Target, an RloB-like protein from Campylobacterota: MGTDDLFSKRKATKVTQLQRAKESREPYDKVLIVCEGEKTEPHYLMALRDHLKLSQANIKIDPNSDSSPTSVVKYAKELIKESPKDPYNHVFCVIDRDRHADFDTAIAQINGYRNKDTKLHSIVSNPCFEFWILLHFDYTTKLFGTSGDSPCMDLIKNNLKVFVEDYEKGDKAIMPPIIKSGLERAVANAKRANESAKRNGIDNPTTQMDELVDYLKGLKDEK

Starting minibinder: DRAAERARVEEQLKNFREMMKAFEEYRKKKKDSGDDDSEDDERILRSLRRYQRELERLLLRALAA

Co-folded model of the target and the binder:
Amino acid sequence: MGTDDLFSKRKATKVTQLQRAKESREPYDKVLIVCEGEKTEPHYLMALRDHLKLSQANIKIDPNSDSSPTSVVKYAKELIKESPKDPYNHVFCVIDRDRHADFDTAIAQINGYRNKDTKLHSIVSNPCFEFWILLHFDYTTKLFGTSGDSPCMDLIKNNLKVFVEDYEKGDKAIMPPIIKSGLERAVANAKRANESAKRNGIDNPTTQMDELVDYLKGLKDEK
Amino acid sequence: DRAAERARVEEQLKNFREMMKAFEEYRKKKKDSGDDDSEDDERILRSLRRYQRELERLLLRALAA
Repeated sequence: MGTDDLFSKRKATKVTQLQRAKESREPYDKVLIVCEGEKTEPHYLMALRDHLKLSQANIKIDPNSDSSPTSVVKYAKELIKESPKDPYNHVFCVIDRDRHADFDTAIAQINGYRNKDTKLHSIVSNPCFEFWILLHFDYTTKLFGTSGDSPCMDLIKNNLKVFVEDYEKGDKAIMPPIIKSGLERAVANAKRANESAKRNGIDNPTTQMDELVDYLKGLKDEK
Repeated sequence: DRAAERARVEEQLKNFREMMKAFEEYRKKKKDSGDDDSEDDERILRSLRRYQRELERLLLRALAA
């Protein structure tokens, strides 16, 4: 091994150091977010993570192909088991209320979950995640589901028409501008809508996405 | 109430214009970095501009009433 071996060893060491730097987590919580949506929720959540300048090594977003609330919970529990040596601190199941027959079962499974290292949470939107998207533009407390469609489809067709067409084609490009222009408004509107729902003894429309956003915004402050 | 409807449409239009501005800034950053999805972004922008014109028409009707 001549003098060329010395340069080869330097190269290997440098590459290893660069690889370790790219894989290093930031000094805040390790978080998993599991969604029941096909493309809307994961595209939004990835854009939110980027907007808040959070590392994808800390904040993992993992869409579930099955949209039922209990399938999201089961998938989340499977993912927790796959990382036993480096557990998630928090796992959030992003779930639509809509007309899901297994919704109450999923919530009970989350509330009954016990793990010494990991806290499992629900983040519920009623009727669905698209109510949270609407709150970036508009405040409303009207009930959804008065048409022949599901409550979620009623909201989409009557309030988000421009996003429904482009969105169903899996276009990620729209989520960053929505978040940049409207995130703080959406948080304020969600708190206002949730307070109104509580006062009136109803739960439609509501969303807990503001709680998830507040948690994520606080991560860098904790260190 | 018509006054409440006008105020709602005005706020929706204001918020939509803010998002349009953010989208234009986002498109410019992508183009400057060489990440060119300009055909899809143009299609999205045309759809958003059409919707903005519909909100403007709704506001004009509310003002005329």

All structures and outcomes here are a model's predictions, plausible but untested by experiment.

## Design 1: position 16

Problem: Binder Phe16, in helix 1, rests against target Phe137. What does Phe16 to His do?

Solution: The design ranks lower than the starting binder, which remains the incumbent. Its placement is uncertain, but a smaller, more polar ring probably suits this hydrophobic spot less well.

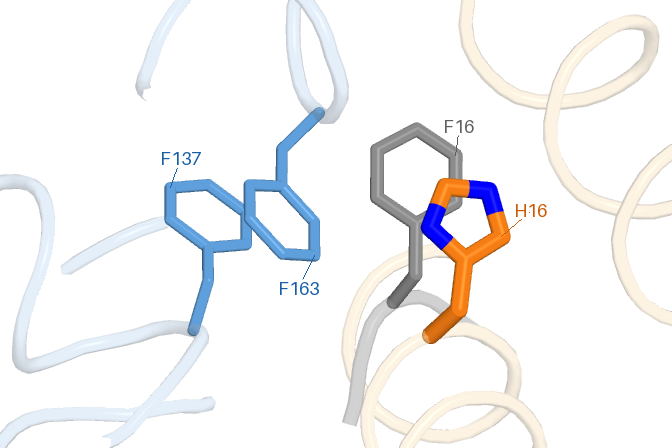
Phe16 to His near target Phe137 and Phe163, with the old side chain gray, the new one orange and target residues blue. These views use one predicted model apiece and draw its polar contacts as dashes; the text counts only contacts that most of the models share.

## Design 2: position 15

Problem: Binder Asn15 lies against target Phe137 and Arg185, hydrogen bonding to the former's backbone and to the latter. What follows from Asn15 to Trp?

Solution: The modelled interaction gets much weaker, and no reliable arrangement emerges. A bulky indole likely cannot reproduce the small amide's hydrogen bonds.

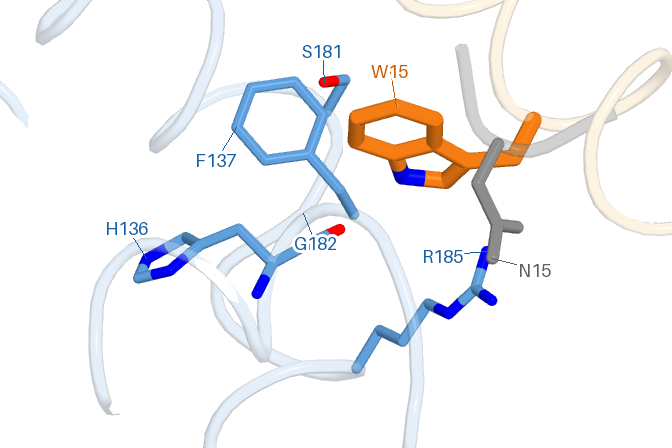
Asn15 to Trp near target His136, Phe137 and Arg185.

## Design 3: position 5

Problem: Binder Glu5, early in helix 1, has no lasting contact with the target. Does Glu5 to Arg matter?

Solution: It ranks far lower, with an uncertain binding mode. The charge is reversed, but the contacts do not explain the loss.

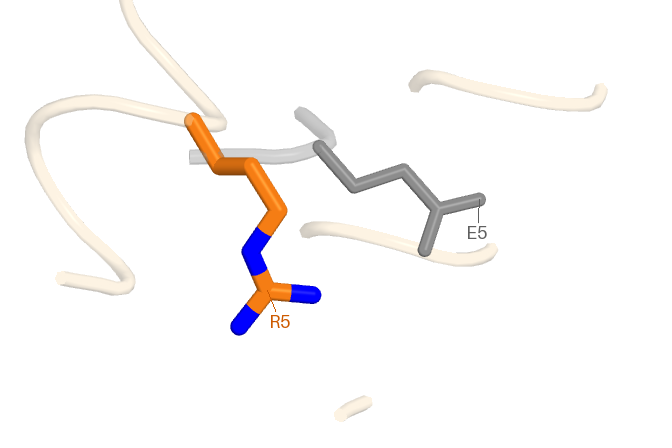
Glu5 to Arg, with no target residue close enough to draw.

## Design 4: position 60

Problem: Binder Leu60, in helix 2, makes no consistent target contact. How does Leu60 to Ala fare?

Solution: It outperforms in silico and becomes the incumbent. Ala60 makes no steady contact either, but binder Ser47 gains a hydrogen bond and Arg50 a salt bridge, both to target Asp166. Any benefit is presumably indirect, perhaps through how helix 2 settles.

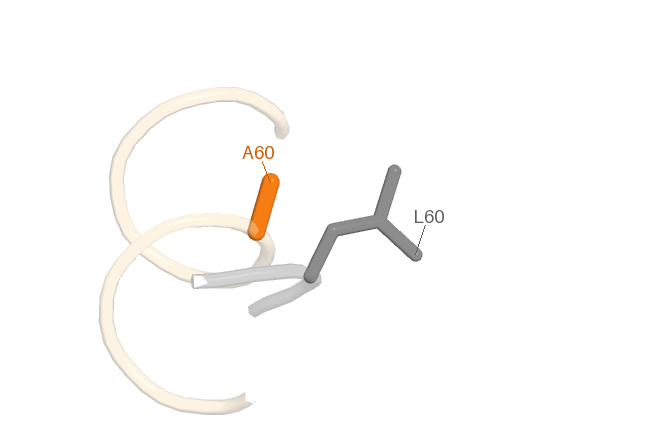
Leu60 to Ala, with no target residue near enough to show.

## Design 5: position 15

Problem: Binder Asn15 still hydrogen bonds to target Arg185 and the Phe137 backbone. What about Asn15 to Arg?

Solution: This mutation is expected to reduce affinity sharply. The model cannot settle on a placement; plausibly the long cation disrupts those bonds and repels target Arg185.

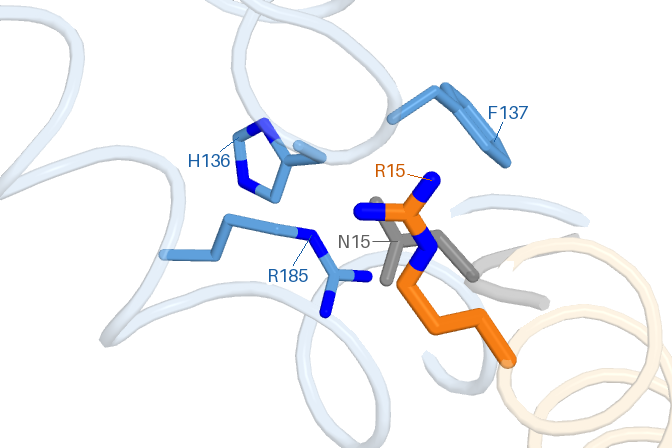
Asn15 to Arg beside target His136, Phe137 and Arg185.

## Design 6: position 23

Problem: Binder Phe23, in helix 1, covers target Ala173 and Pro177. What happens with Phe23 to Leu?

Solution: The design underperforms badly in silico and has no dependable docking. Leucine is hydrophobic too, but may lack the ring's reach and flat face.

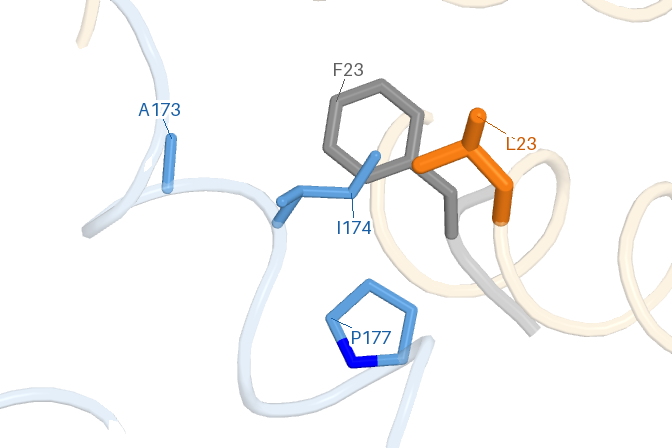
Phe23 to Leu near target Ala173, Ile174 and Pro177.

## Design 7: position 44

Problem: Binder Ile44, in helix 2, touches target Asp171 and Ile174. What is the effect of Ile44 to Val?

Solution: The modelled interaction becomes far weaker. With the placement uncertain, no contact explains why removing a single carbon costs so much in this binder.

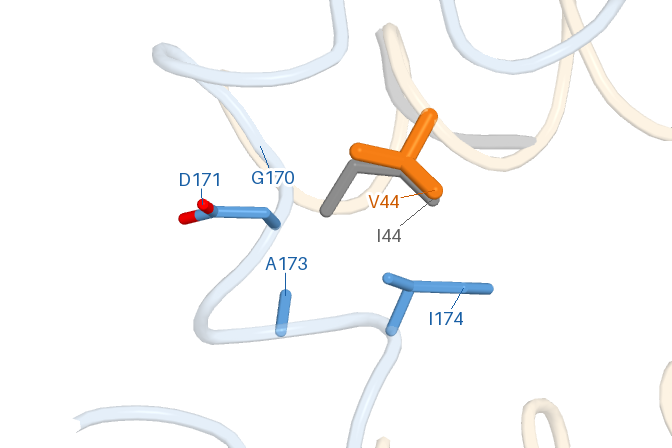
Ile44 to Val near target Asp171, Ala173 and Ile174.

## Design 8: position 19

Problem: Binder Met19, in helix 1, sits among target Phe137, Pro177 and Ile178. Where does Met19 to Tyr rank?

Solution: It ranks higher and is the new incumbent. Tyr19 keeps those neighbors, reaches target Phe163 and hydrogen bonds to the target's Ile174 backbone, although binder Ser47 and Arg50 release target Asp166. An aromatic ring probably fills this hydrophobic patch better.

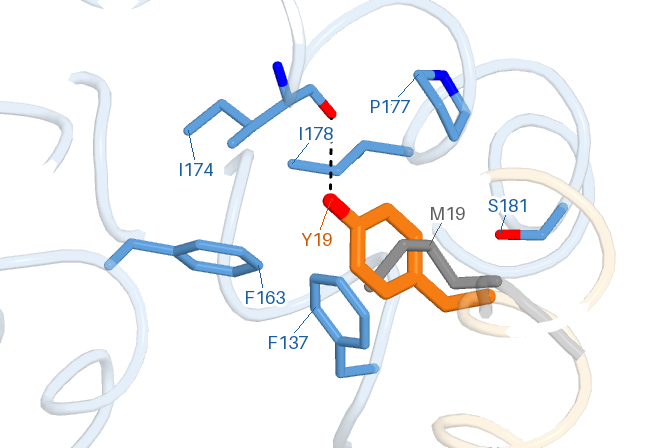
Met19 to Tyr among target Phe137, Phe163, Ile174, Pro177 and Ile178.

## Design 9: positions 19, 44 and 51

Problem: Binder Tyr19 occupies that patch, Ile44 meets target Asp171 and Ile174, and Tyr51 leans on target Val162. What do Tyr19 to Phe, Ile44 to Val and Tyr51 to Ala do together?

Solution: They are expected to enhance affinity, and all are carried forward. Phe19 loses the hydrogen bond and target Phe163, but nestles against target Phe137, Ile174, Pro177 and Ile178. Val44 only grazes target Ile174, while binder Ala51, Gln12 and Phe16 now meet target Phe163.

The helices may seat better around that ring, though no single mutation can be credited. Val44 ranked far lower in design 7, so its effect seems to depend on context.

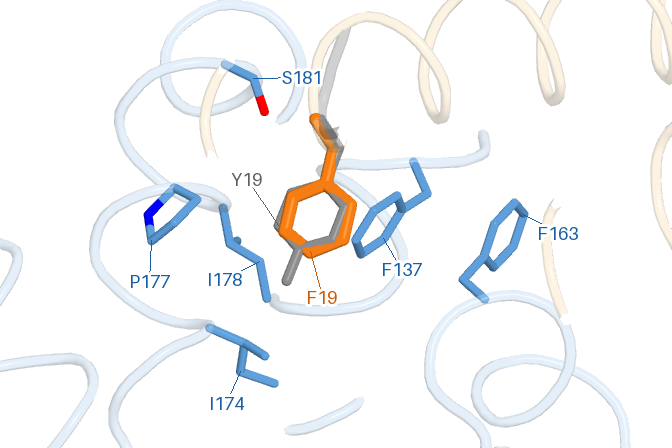
Tyr19 to Phe among target Phe137, Phe163, Ile174, Pro177 and Ile178.

## Design 10: positions 15, 19 and 38

Problem: Binder Asn15 bonds to target Phe137 and Arg185, Phe19 fills the hydrophobic patch, and Ser38 in helix 2 has no regular target partner. What comes of Asn15 to Arg, Phe19 to Tyr and Ser38 to Pro?

Solution: The combination ranks far below the incumbent, without a trustworthy placement. Arg15 is a suspect, given design 5, but the effects cannot be separated.

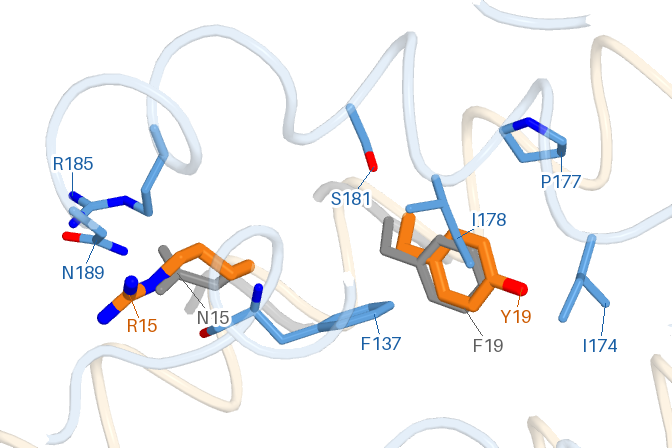
Phe19 to Tyr and Asn15 to Arg near target Phe137, Pro177, Ile178 and Arg185.

## Design 11: position 23

Problem: In this incumbent too, binder Phe23 spans target Ala173 and Pro177. How does Phe23 to Leu behave here?

Solution: A large reduction in affinity is expected. Leu23 keeps target Pro177 but loses Ala173, supporting the idea that the ring's breadth matters.

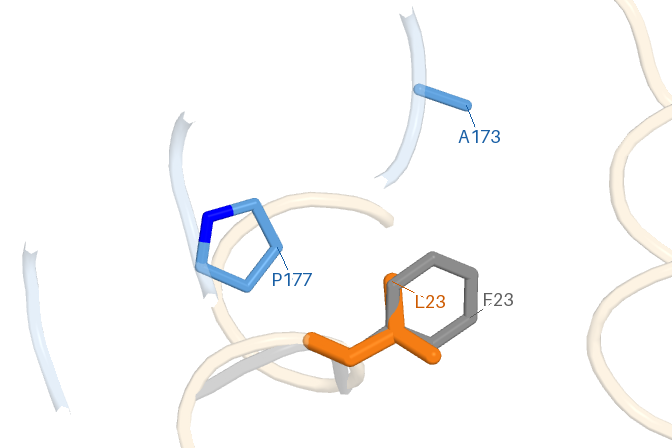
Phe23 to Leu beside target Ala173 and Pro177.

## Design 12: position 16

Problem: Binder Phe16 now contacts both Phe137 and Phe163 of the target. What does Phe16 to Pro bring?

Solution: The modelled interaction is much weaker and its geometry unclear. Proline removes the aromatic ring and, lacking a backbone NH, probably distorts helix 1.

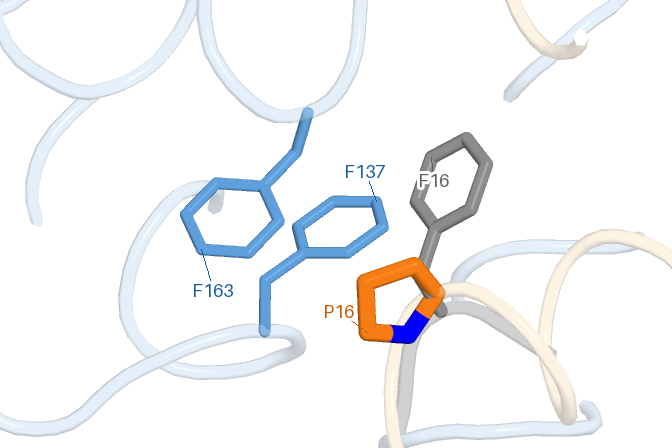
Phe16 to Pro near target Phe137 and Phe163.

## Design 13: position 8

Problem: Binder Arg8, in helix 1, forms a salt bridge with Asp138 in a target loop. What changes with Arg8 to His?

Solution: The design ranks about level, so the incumbent stays. His8 hydrogen bonds to target Asp138, suggesting that a polar partner suffices without a full charge.

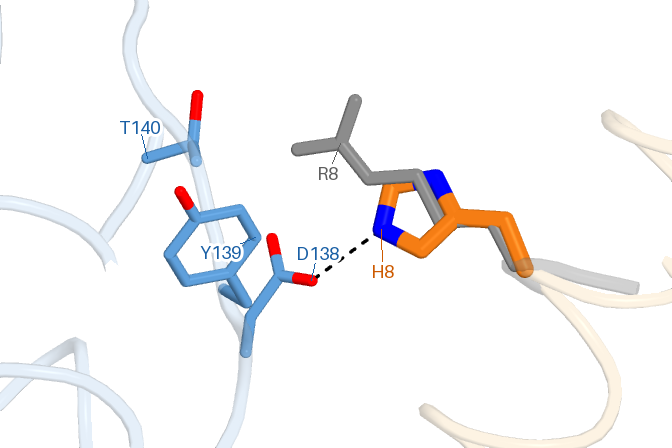
Arg8 to His near target Asp138, Tyr139 and Thr140.

## Design 14: position 8

Problem: With binder Arg8 still paired to target Asp138, how does Arg8 to Lys compare?

Solution: Expected affinity is essentially unchanged, and Arg8 is retained. Lys8 preserves the salt bridge and adds a hydrogen bond to the target's Tyr139 backbone, apparently worth little.

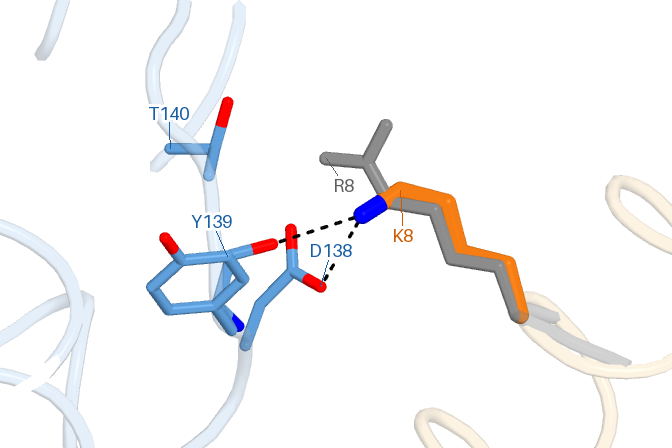
Arg8 to Lys near target Asp138, Tyr139 and Thr140.

## Design 15: positions 15, 16 and 19

Problem: Binder Asn15, Phe16 and Phe19 surround target Phe137, with Asn15 also bonded to target Arg185. What results from Asn15 to Arg, Phe16 to His and Phe19 to Tyr?

Solution: The design underperforms heavily in silico. Arg15 loses the amide's hydrogen bonds and brings positive charge beside target Arg185, His16 merely brushes target Phe163, and binder Gln12 lets go of target Asp138. Tyr19's hydrogen bond to the target's Ile174 backbone, and new contacts from helix 2, apparently cannot compensate. The blame cannot be apportioned, though Arg15 and His16 each ranked lower alone.

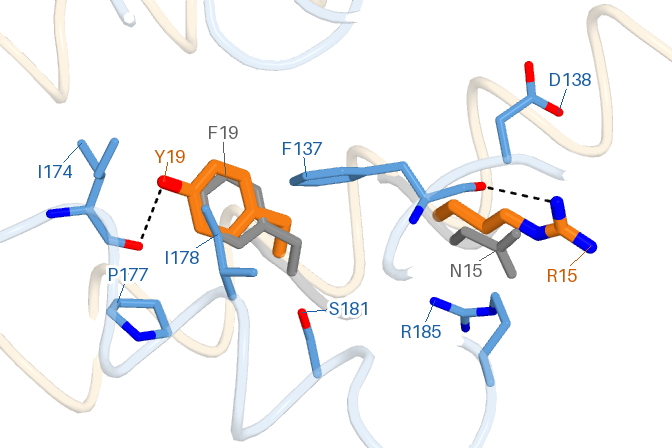
Phe19 to Tyr and Asn15 to Arg near target Phe137, Asp138, Ile174 and Arg185.

## Design 16: position 16

Problem: Binder Phe16 bridges target Phe137 and Phe163. What is the consequence of Phe16 to Val?

Solution: The modelled interaction gets weaker. Val16 touches only target Phe163, while binder Phe19 loses target Ile174 and Ala51 loses target Phe163. Alongside the His and Pro results, this suggests the site needs a large hydrophobic side chain.

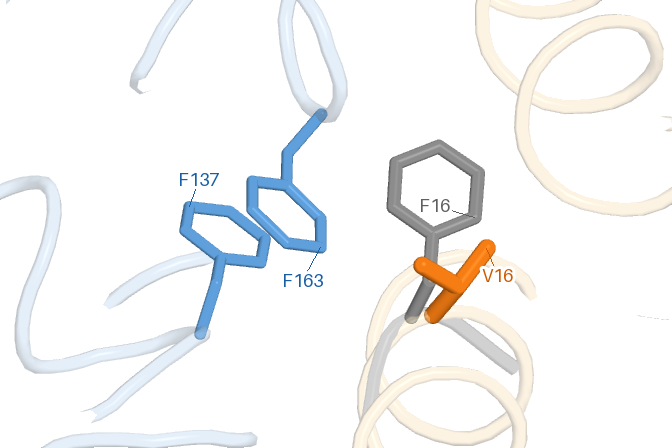
Phe16 to Val near target Phe137 and Phe163.

## Design 17: positions 15, 23 and 50

Problem: Binder Asn15 bonds to target Phe137 and Arg185, Phe23 covers target Ala173 and Pro177, and Arg50 forms a salt bridge with target Glu165. How do Asn15 to Arg, Phe23 to Leu and Arg50 to Ile fare?

Solution: They rank far lower, and the model finds no convincing complex. Arg15 and Leu23 were each costly alone, so the price of losing the salt bridge is unknown.

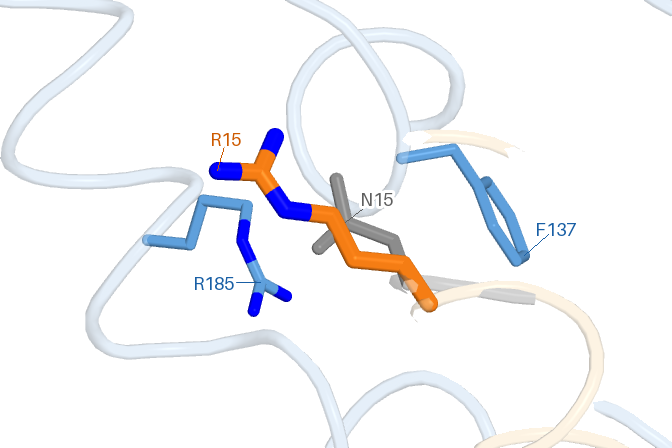
Asn15 to Arg beside target Phe137 and Arg185.

## What the predictions favor

Design 9 is the best overall, ranking far above the start with a confidently modelled interface. It carries Met19 to Phe, Ile44 to Val, Tyr51 to Ala and Leu60 to Ala.

Final sequence: DRAAERARVEEQLKNFREFMKAFEEYRKKKKDSGDDDSEDDERVLRSLRRAQRELERLLARALAA

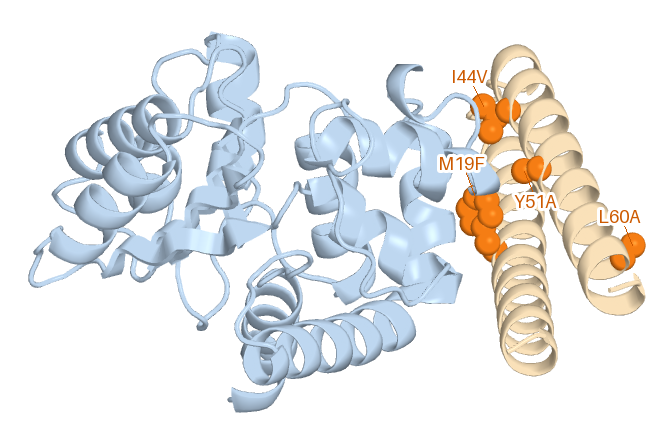
The final complex, with the target pale blue, the binder pale orange and side chains that differ from the start as orange spheres.

The predictions favor an aromatic stripe along binder helix 1. Phe16 spans target Phe137 and Phe163, a ring at position 19 fills the patch by target Ile178, and Phe23 and the unvaried Tyr26 cover target Ala173 and Pro177. From helix 2, Ala51 and Leu55 also meet target Phe163.

Around this core, they favor the small amide of binder Asn15, bonded to target Arg185 and the Phe137 backbone. Position 8 accepts Arg, Lys or His opposite target Asp138. Binder Gln12 also bonds to that aspartate, while Glu18 and Arg50 pair with target Arg185 and Glu165, though none of these was varied alone.

The predictions argue against bulk or positive charge at binder position 15, smaller or more polar residues or proline at 16, and leucine at 23. They also disfavor Glu5 to Arg, a reminder that positions without steady target contacts can still matter.